# Substitutions in a minibinder against a Clostridiales L,D-transpeptidase

The target is an L,D-transpeptidase family protein from a Clostridiales bacterium.

Target sequence: MKLMIIKSRRVLHLLENEKSRFVCPIALGREPLGTKKMEGDGKTPEGIYHICLVKADGKYGRSLGLDYPSAQDAMSAFNEGRIDEQTLEAINLAHAQSRRPPWGTPLGGEIYIHEGGTDSDWTAGCIAVSPSDMDEIYPIWERITQVVIVA

Starting binder sequence: QRRGRSRAEDLAALRRFYEAYVDALAPELSERTLRVMRSGAYVEAVYNASRSPEEAAERLRRLIEQMIFGLNISPESLSRAAERGDEAFR

Here is the predicted structure of the unmutated complex.
């Protein structure tokens, strides 16, 4: 299964065999236009991610941590001079070993899909879903092989 | 597709795979990008995290594709890189 997050529509789809089995509203980071480029920019990242951390008792409740920054994010940042070569290698190596990338770099980290209000874009970059909608996603998180976030 | 290779033989095949793949892409990449893609850090790390040399090759291919995502790489170069990597892995 995959999660498809469409930022422009403020929706999350749960896809099975390319078909939407479930759809819910979401809230984005407070700066909803454009992909995340740096820690503190208030933007929700765009790209292909994976669930790498699961919390039943996160700050806002149940939470699914994404492996942001991706290797794509890191290469883009490196080419634009936002991170150095050593930082890029650490991120690439983590992905190559299927580990959580370092979250203490200039790109930031700790991007979650977590419980919270969906009436407005209020996060620092995380994706908020209602607790009732999380009831549909959280129990099956191990079957989610990708989280795709598009503009 | 051979089973029963030693660790050293697996690593040599994976290094050939990775190098051939990256070398086929090189004409379309900056020197700065090539230097980071040619890091010696990836092949053994991926092999150690994989259940087989074939799985490691697939992971290395995915890593390369992630690193070049959004770059203006021709479809012909991508196809050639896949063929060169597969030949070198054999």
């Amino acid at each position: 299964m995959k999660l498809m997050i469409i930022k422009s529509r403020r929706v999350l789809h749960l896809l099975e065999n390319e078909k939407s089995r479930f759809v819910c509203p979401i809230a984005l980071g407070r700066e909803p236009l454009g992909t995340k480029k740096m820690e503190g920019d208030g933007k929700t990242p765009e790209g292909i991610y994976h669930i790498c951390l699961v919390k039943a008792d996160g700050k806002y409740g149940r939470s699914l941590g994404l492996d942001y920054p991706s290797a794509q994010d890191a290469m883009s940042a490196f080419n634009e001079g936002r991170i150095d070569e050593q930082t890029l290698e650490a991120i690439n190596l983590a992905h190559a070993q299927s580990r959580r990338p370092p979250w203490g770099t200039p790109l930031g980290g700790e991007i979650y899909i977590h419980e919270g209000g969906t009436d407005s874009d209020w996060t620092a970059g995380c994706i908020a879903v209602s607790p009732s909608d999380m009831d549909e996603i959280y129990p099956i998180w191990e079957r989610i092989t990708q989280v795709v976030i598009v503009a | 597709q051979r089973r029963g290779r030693s660790r050293a033989e697996d690593l040599a095949a994976l290094r050939r795979f990775y190098e051939a793949y990256v070398d086929a892409l090189a004409p379309e990449l900056s020197e700065r990008t090539l230097r980071v893609m040619r890091s010696g850090a990836y092949v053994e790390a991926v092999y150690n995290a994989s259940r087989s040399p074939e799985e490691a090759a697939e992971r290395l291919r995915r890593l390369i594709e992630q690193m070049i995502f959004g770059l203006n790489i021709s479809p012909e170069s991508l196809s050639r890189a896949a063929e060169r990597g597969d030949e070198a892995f054999r």

Every structure and binding effect described here is a computed prediction, and none has been measured.

## Trial 1: V46->F

V46->F, in the binder's third helix, leaves the design about as likely to bind, by the model. Phenylalanine rests against target A96 just as valine does. Nearby, binder A41 picks up target L93 and binder R59 hydrogen bonds to the backbone of A96, while binder M67 loses touch with target N92. The larger side chain brings no net benefit, so the starting design remains the baseline.

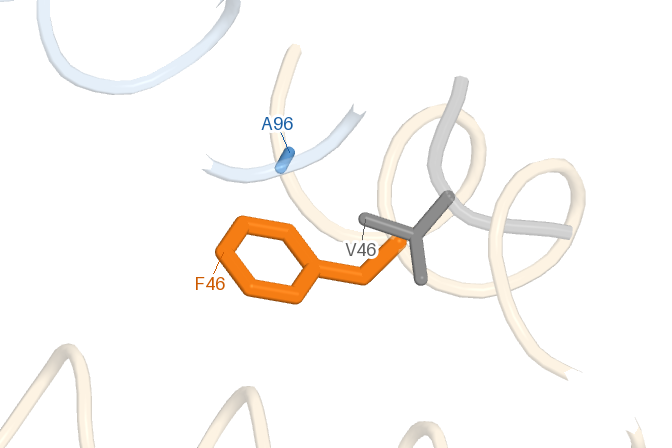
V46->F beside target A96, with the old side chain in gray, the new one in orange and target residues in blue. Here and below, any dashes link polar atoms that lie close in one sampled model; the text counts only contacts that most of the models share.

## Trial 2: A49->L

With A49->L, further along the third helix, the model finds binding far less likely. The original alanine sits against target Q97, and the leucine variant cannot be placed on the target with confidence. There may be room for little more than a methyl group here, although that is only an inference. A49 stays.

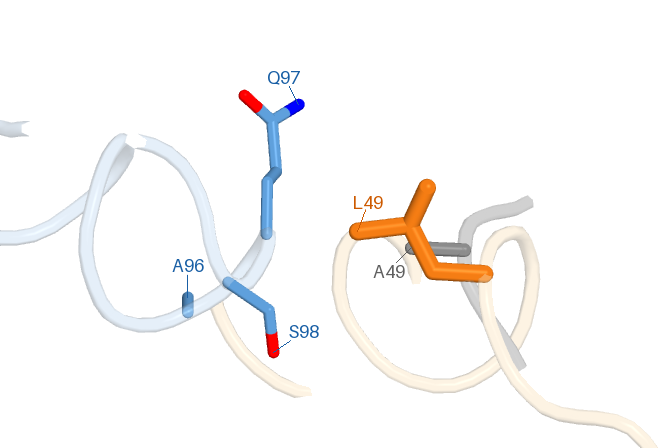
A49->L, shown with target A96, Q97 and S98.

## Trial 3: Y42->N/L71->H

Y42->N/L71->H makes the design far less likely to bind, by the model. In the baseline, Y42 on the third helix lies against target N92 and L93 and hydrogen bonds to N92, whereas binder L71, in a loop, only grazes target N79. The variant has no reliable bound structure. Losing the aromatic ring is the more obvious suspect, but the two effects cannot be separated, and neither substitution is kept.

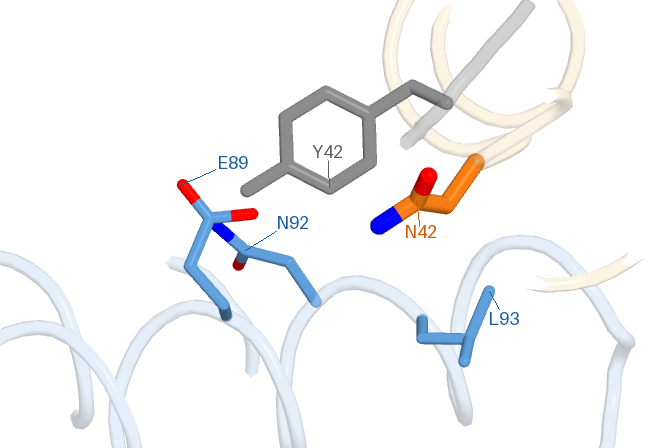
Y42->N, shown with target E89, N92 and L93.

## Trial 4: V36->A/Y42->F

The model rates V36->A/Y42->F as less likely to bind. V36, on the second helix, nestles against target F78, E85 and L88. Alanine keeps F78 and touches M75 but gives up the other two, and the salt bridge from binder R35 to target E85 disappears. Phenylalanine at 42 still covers target N92 and L93, but lacks the hydroxyl for the hydrogen bond. Any of these losses could matter, and the baseline stands.

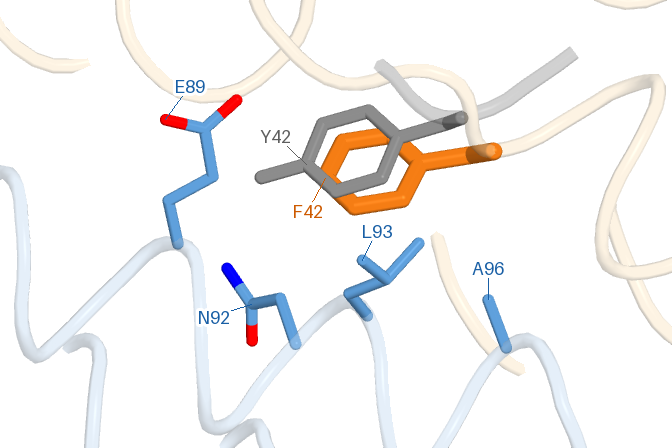
Y42->F, shown with target E89, N92, L93 and A96.

## Trial 5: V46->A

After V46->A, the design is far more likely to bind, by the model. Where valine presses on target A96, alanine only brushes it, so added contact does not explain the gain. Alanine favors a helix more than valine does, and it may also let the two proteins settle together more comfortably than either valine or phenylalanine allows. This design becomes the baseline.

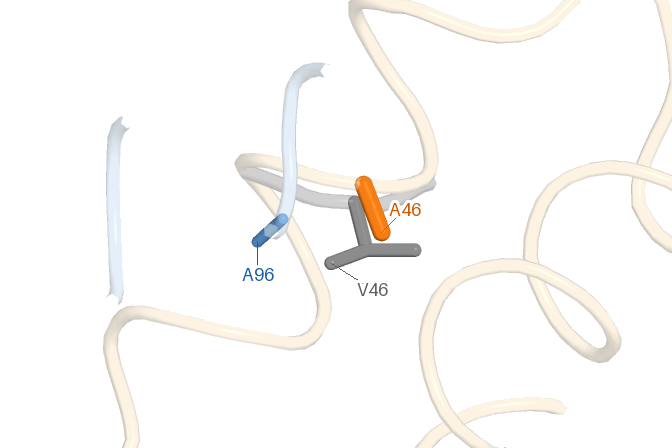
V46->A, shown with target A96.

## Trial 6: Y42->R

Binding becomes far less likely in the model with Y42->R. In the new baseline, the tyrosine spans target E89, N92 and L93 and keeps its hydrogen bond to N92. Arginine trades all this for a salt bridge to E89, and binder L63 shifts from target N92 to A96. A charge pair on a flexible side chain seems a poor replacement for a broad, rigid ring. Y42 stays.

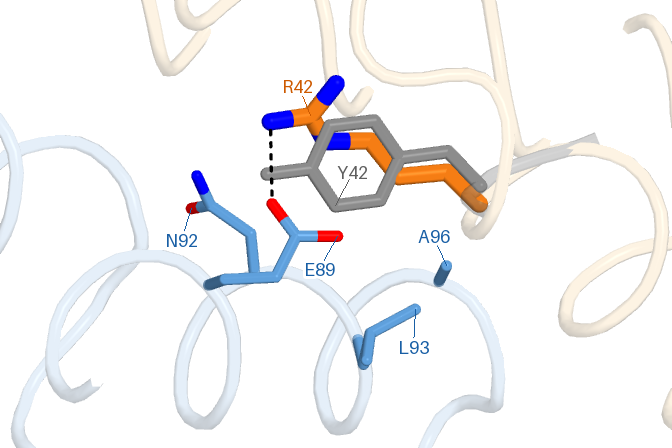
Y42->R, shown with target E89, N92, L93 and A96.

## Trial 7: A46->V/I73->V

A46->V/I73->V yields a design that the model considers less likely to bind. Valine again leans on target A96, and the backbone of binder A45 gains a hydrogen bond to target Q97. Binder position 73, in a loop, makes no lasting contact with either side chain. The decline agrees with the preference for alanine in trial 5, though I73->V may also contribute. Both substitutions are dropped.

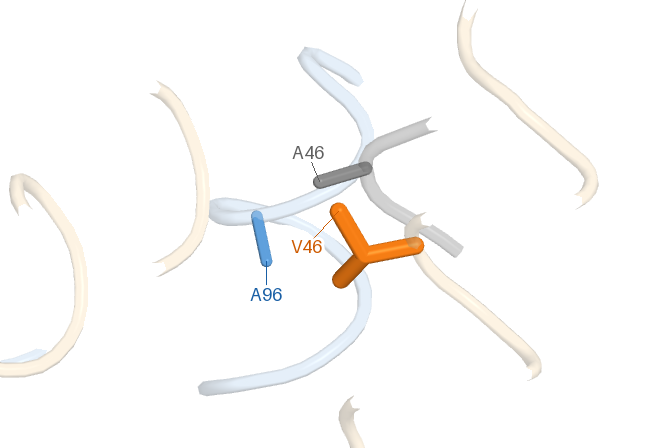
A46->V, shown with target A96.

## Trial 8: Q66->N

Shortening a side chain on the fourth helix with Q66->N leaves the binder less likely to bind, by the model. Glutamine lies against target A71 and hydrogen bonds to the backbone of target Q72. Asparagine has a backbone-to-backbone hydrogen bond with Q72 but no longer packs against A71. Its shorter reach or weaker preference for helices could be responsible. The baseline is unchanged.

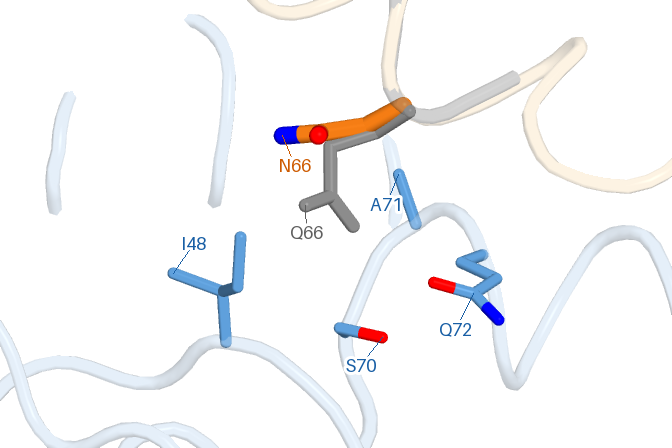
Q66->N, shown with target I48, S70, A71 and Q72.

## Trial 9: Q66->Y

Q66->Y is also less likely to bind, according to the model. The ring skims target I48, H50, A71 and Q72 without settling on any of them, and the hydrogen bond to Q72 is gone. Binder A41 gains contact with target L93, which does not make up the difference. A rigid ring probably fits this spot less well than a long, flexible chain, and it is not kept.

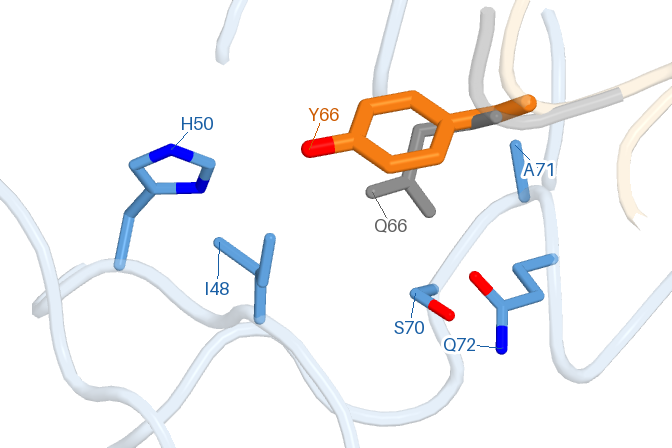
Q66->Y, shown with target I48, H50, S70, A71 and Q72.

## Trial 10: R59->Y/Q66->Y

By the model, R59->Y/Q66->Y is far less likely to bind. Baseline R59, also on the fourth helix, hydrogen bonds to target S98 and the backbone of Q97, while Q66 holds target A71 and Q72. With both replaced, no dependable complex emerges. Q66->Y alone does less damage, which suggests that tyrosine at 59 adds to the harm, at least in this pairing. The baseline holds.

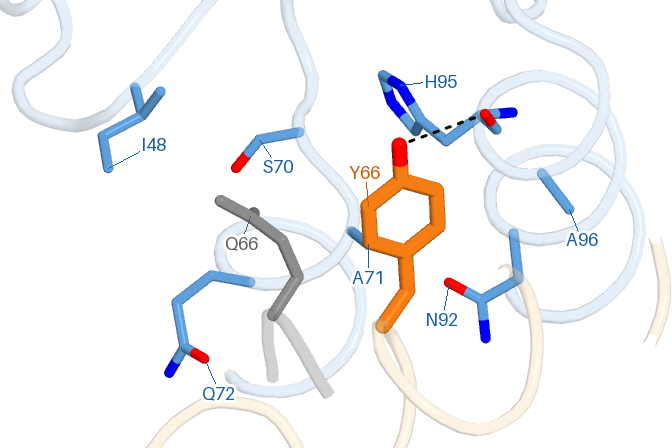
Q66->Y in the double variant, shown with target I48, S70, A71, Q72, N92, H95 and A96.

## Trial 11: R59->M

R59->M lowers the modelled likelihood of binding. Methionine is long enough to rest on target Q97, but it cannot reproduce arginine's hydrogen bonds to that residue's backbone and to S98. This polar edge of the site appears to reward hydrogen bond donors more than hydrophobic contact, so R59 stays.

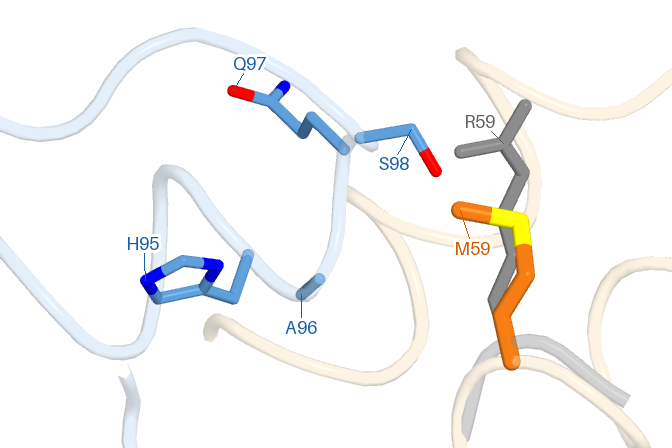
R59->M, shown with target H95, A96, Q97 and S98.

## Trial 12: Y42->Q

With Y42->Q, the design is far less likely to bind, by the model. Glutamine makes only glancing contact with target N92, L93 and A96, in place of tyrosine's close packing and hydrogen bond. Binder S39 also loses its hydrogen bond to target E89, and binder L63 again moves from target N92 to A96. As with arginine, a flexible polar chain seems unable to cover this patch. The tyrosine is retained.

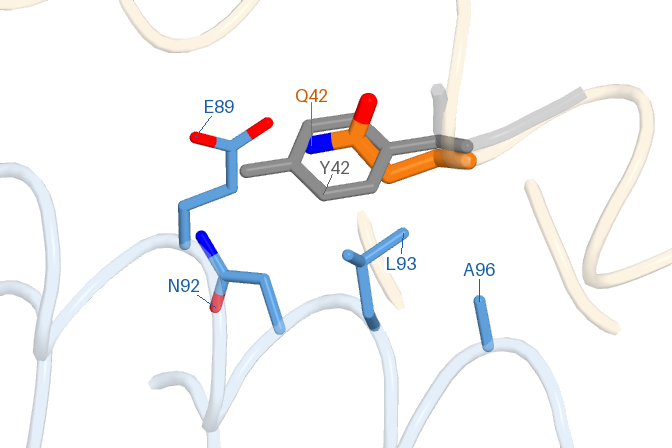
Y42->Q, shown with target E89, N92, L93 and A96.

## Trial 13: A24->G/Q66->M

The model judges A24->G/Q66->M more likely to bind. Binder position 24, on the first helix, has no persistent target contact before or after. M66 gives up glutamine's packing on target A71 and has a backbone-to-backbone hydrogen bond with target Q72, while the backbone of binder A45 bonds to target Q97.

Those same bonds appear in trials 8 and 7 respectively, where the designs fare worse, so the contacts do not explain the gain. Methionine suits a helix better than asparagine, which may help, but neither substitution can be credited alone. Both enter the baseline.

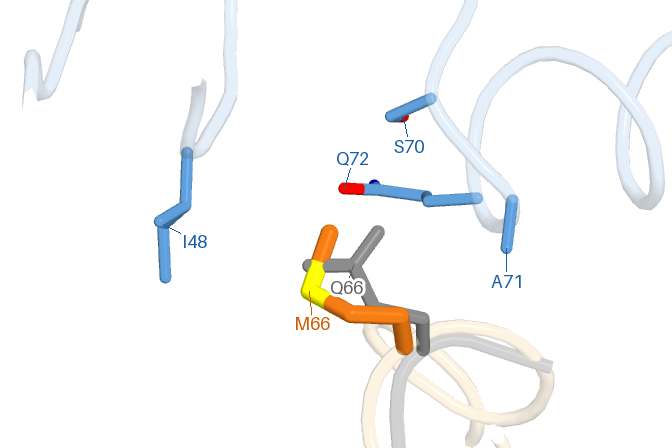
Q66->M, shown with target I48, S70, A71 and Q72.

## Trial 14: T33->Y/F69->G

T33->Y/F69->G makes binding more likely, by the model. On the second helix, threonine scarcely reaches target M75 and N79, whereas tyrosine packs against both, and binder M37 now meets M75 too. On the fourth helix, swapping phenylalanine for glycine removes most of the contact with target Q72. Fuller coverage of the hydrophobic M75 is a plausible source of the gain, though removing the ring at 69 could also help. Both are carried forward.

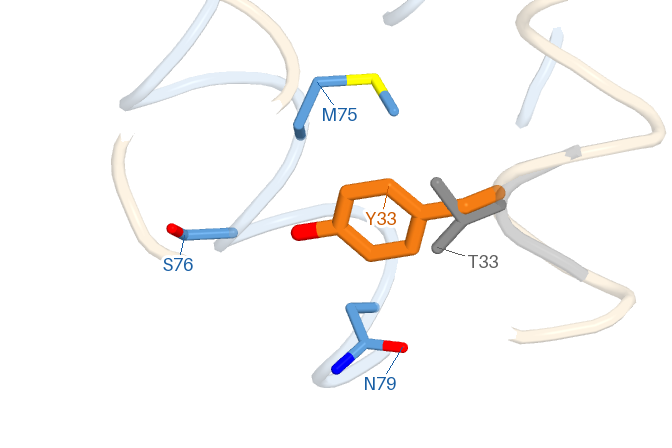
T33->Y, shown with target M75, S76 and N79.

## Trial 15: V36->I/A45->N

V36->I/A45->N leaves the design far less likely to bind, by the model. Isoleucine touches the same target residues as valine: M75, F78, E85 and L88. On the third helix, asparagine keeps contact with target Q97, adds L93 and hydrogen bonds to Q97, where alanine does so through its backbone. Binder M37, however, loses target M75.

These modest changes do not readily account for so large a drop. Extra bulk at either position might push the helices out of place, and neither substitution is kept.

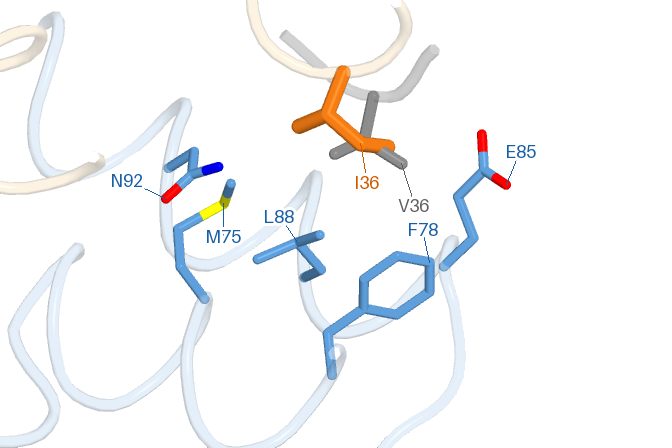
V36->I, shown with target M75, F78, E85, L88 and N92.

## The resulting design and what this target wants

The best design is the one from trial 14, carrying A24->G/T33->Y/V46->A/Q66->M/F69->G. By the model, it is far more likely to bind than the starting design, and its interface is predicted with confidence.

Final binder sequence: QRRGRSRAEDLAALRRFYEAYVDGLAPELSERYLRVMRSGAYVEAAYNASRSPEEAAERLRRLIEMMIGGLNISPESLSRAAERGDEAFR

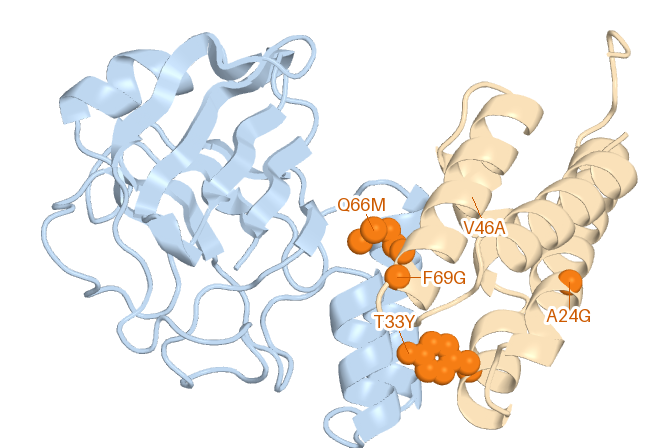
The final complex, with the target in pale blue, the binder in pale orange and side chains that differ from the start as orange spheres.

The predictions favor a binder that covers target M75, F78 and L88 with hydrophobic and aromatic side chains, here V36 supported by Y33, M37 and M67. Both replacements of V36 fare worse, though each comes with another substitution. Around that patch, binder R32 hydrogen bonds to the backbone of target F78, R35 pairs with target E85, S39 bonds to target E89, and L63 rests on target N92 and A96. None of these four is varied.

The clearest predicted preferences are for tyrosine at binder position 42, lying across target E89, N92 and L93, and for small residues facing target A96 and Q97. Alanine is favored at 46 and 49 and, less certainly, at 45. Position 59 does best with arginine donating hydrogen bonds to target Q97 and S98. Methionine at 66 and the glycines at 24 and 69 are supported only as members of pairs.

The predictions argue against flexible polar replacements for Y42, added bulk at 46 or 49, loss of the hydrogen bonds at 59, and asparagine or tyrosine at 66. More contact is not automatically favored, since the largest predicted gain comes from making a side chain smaller.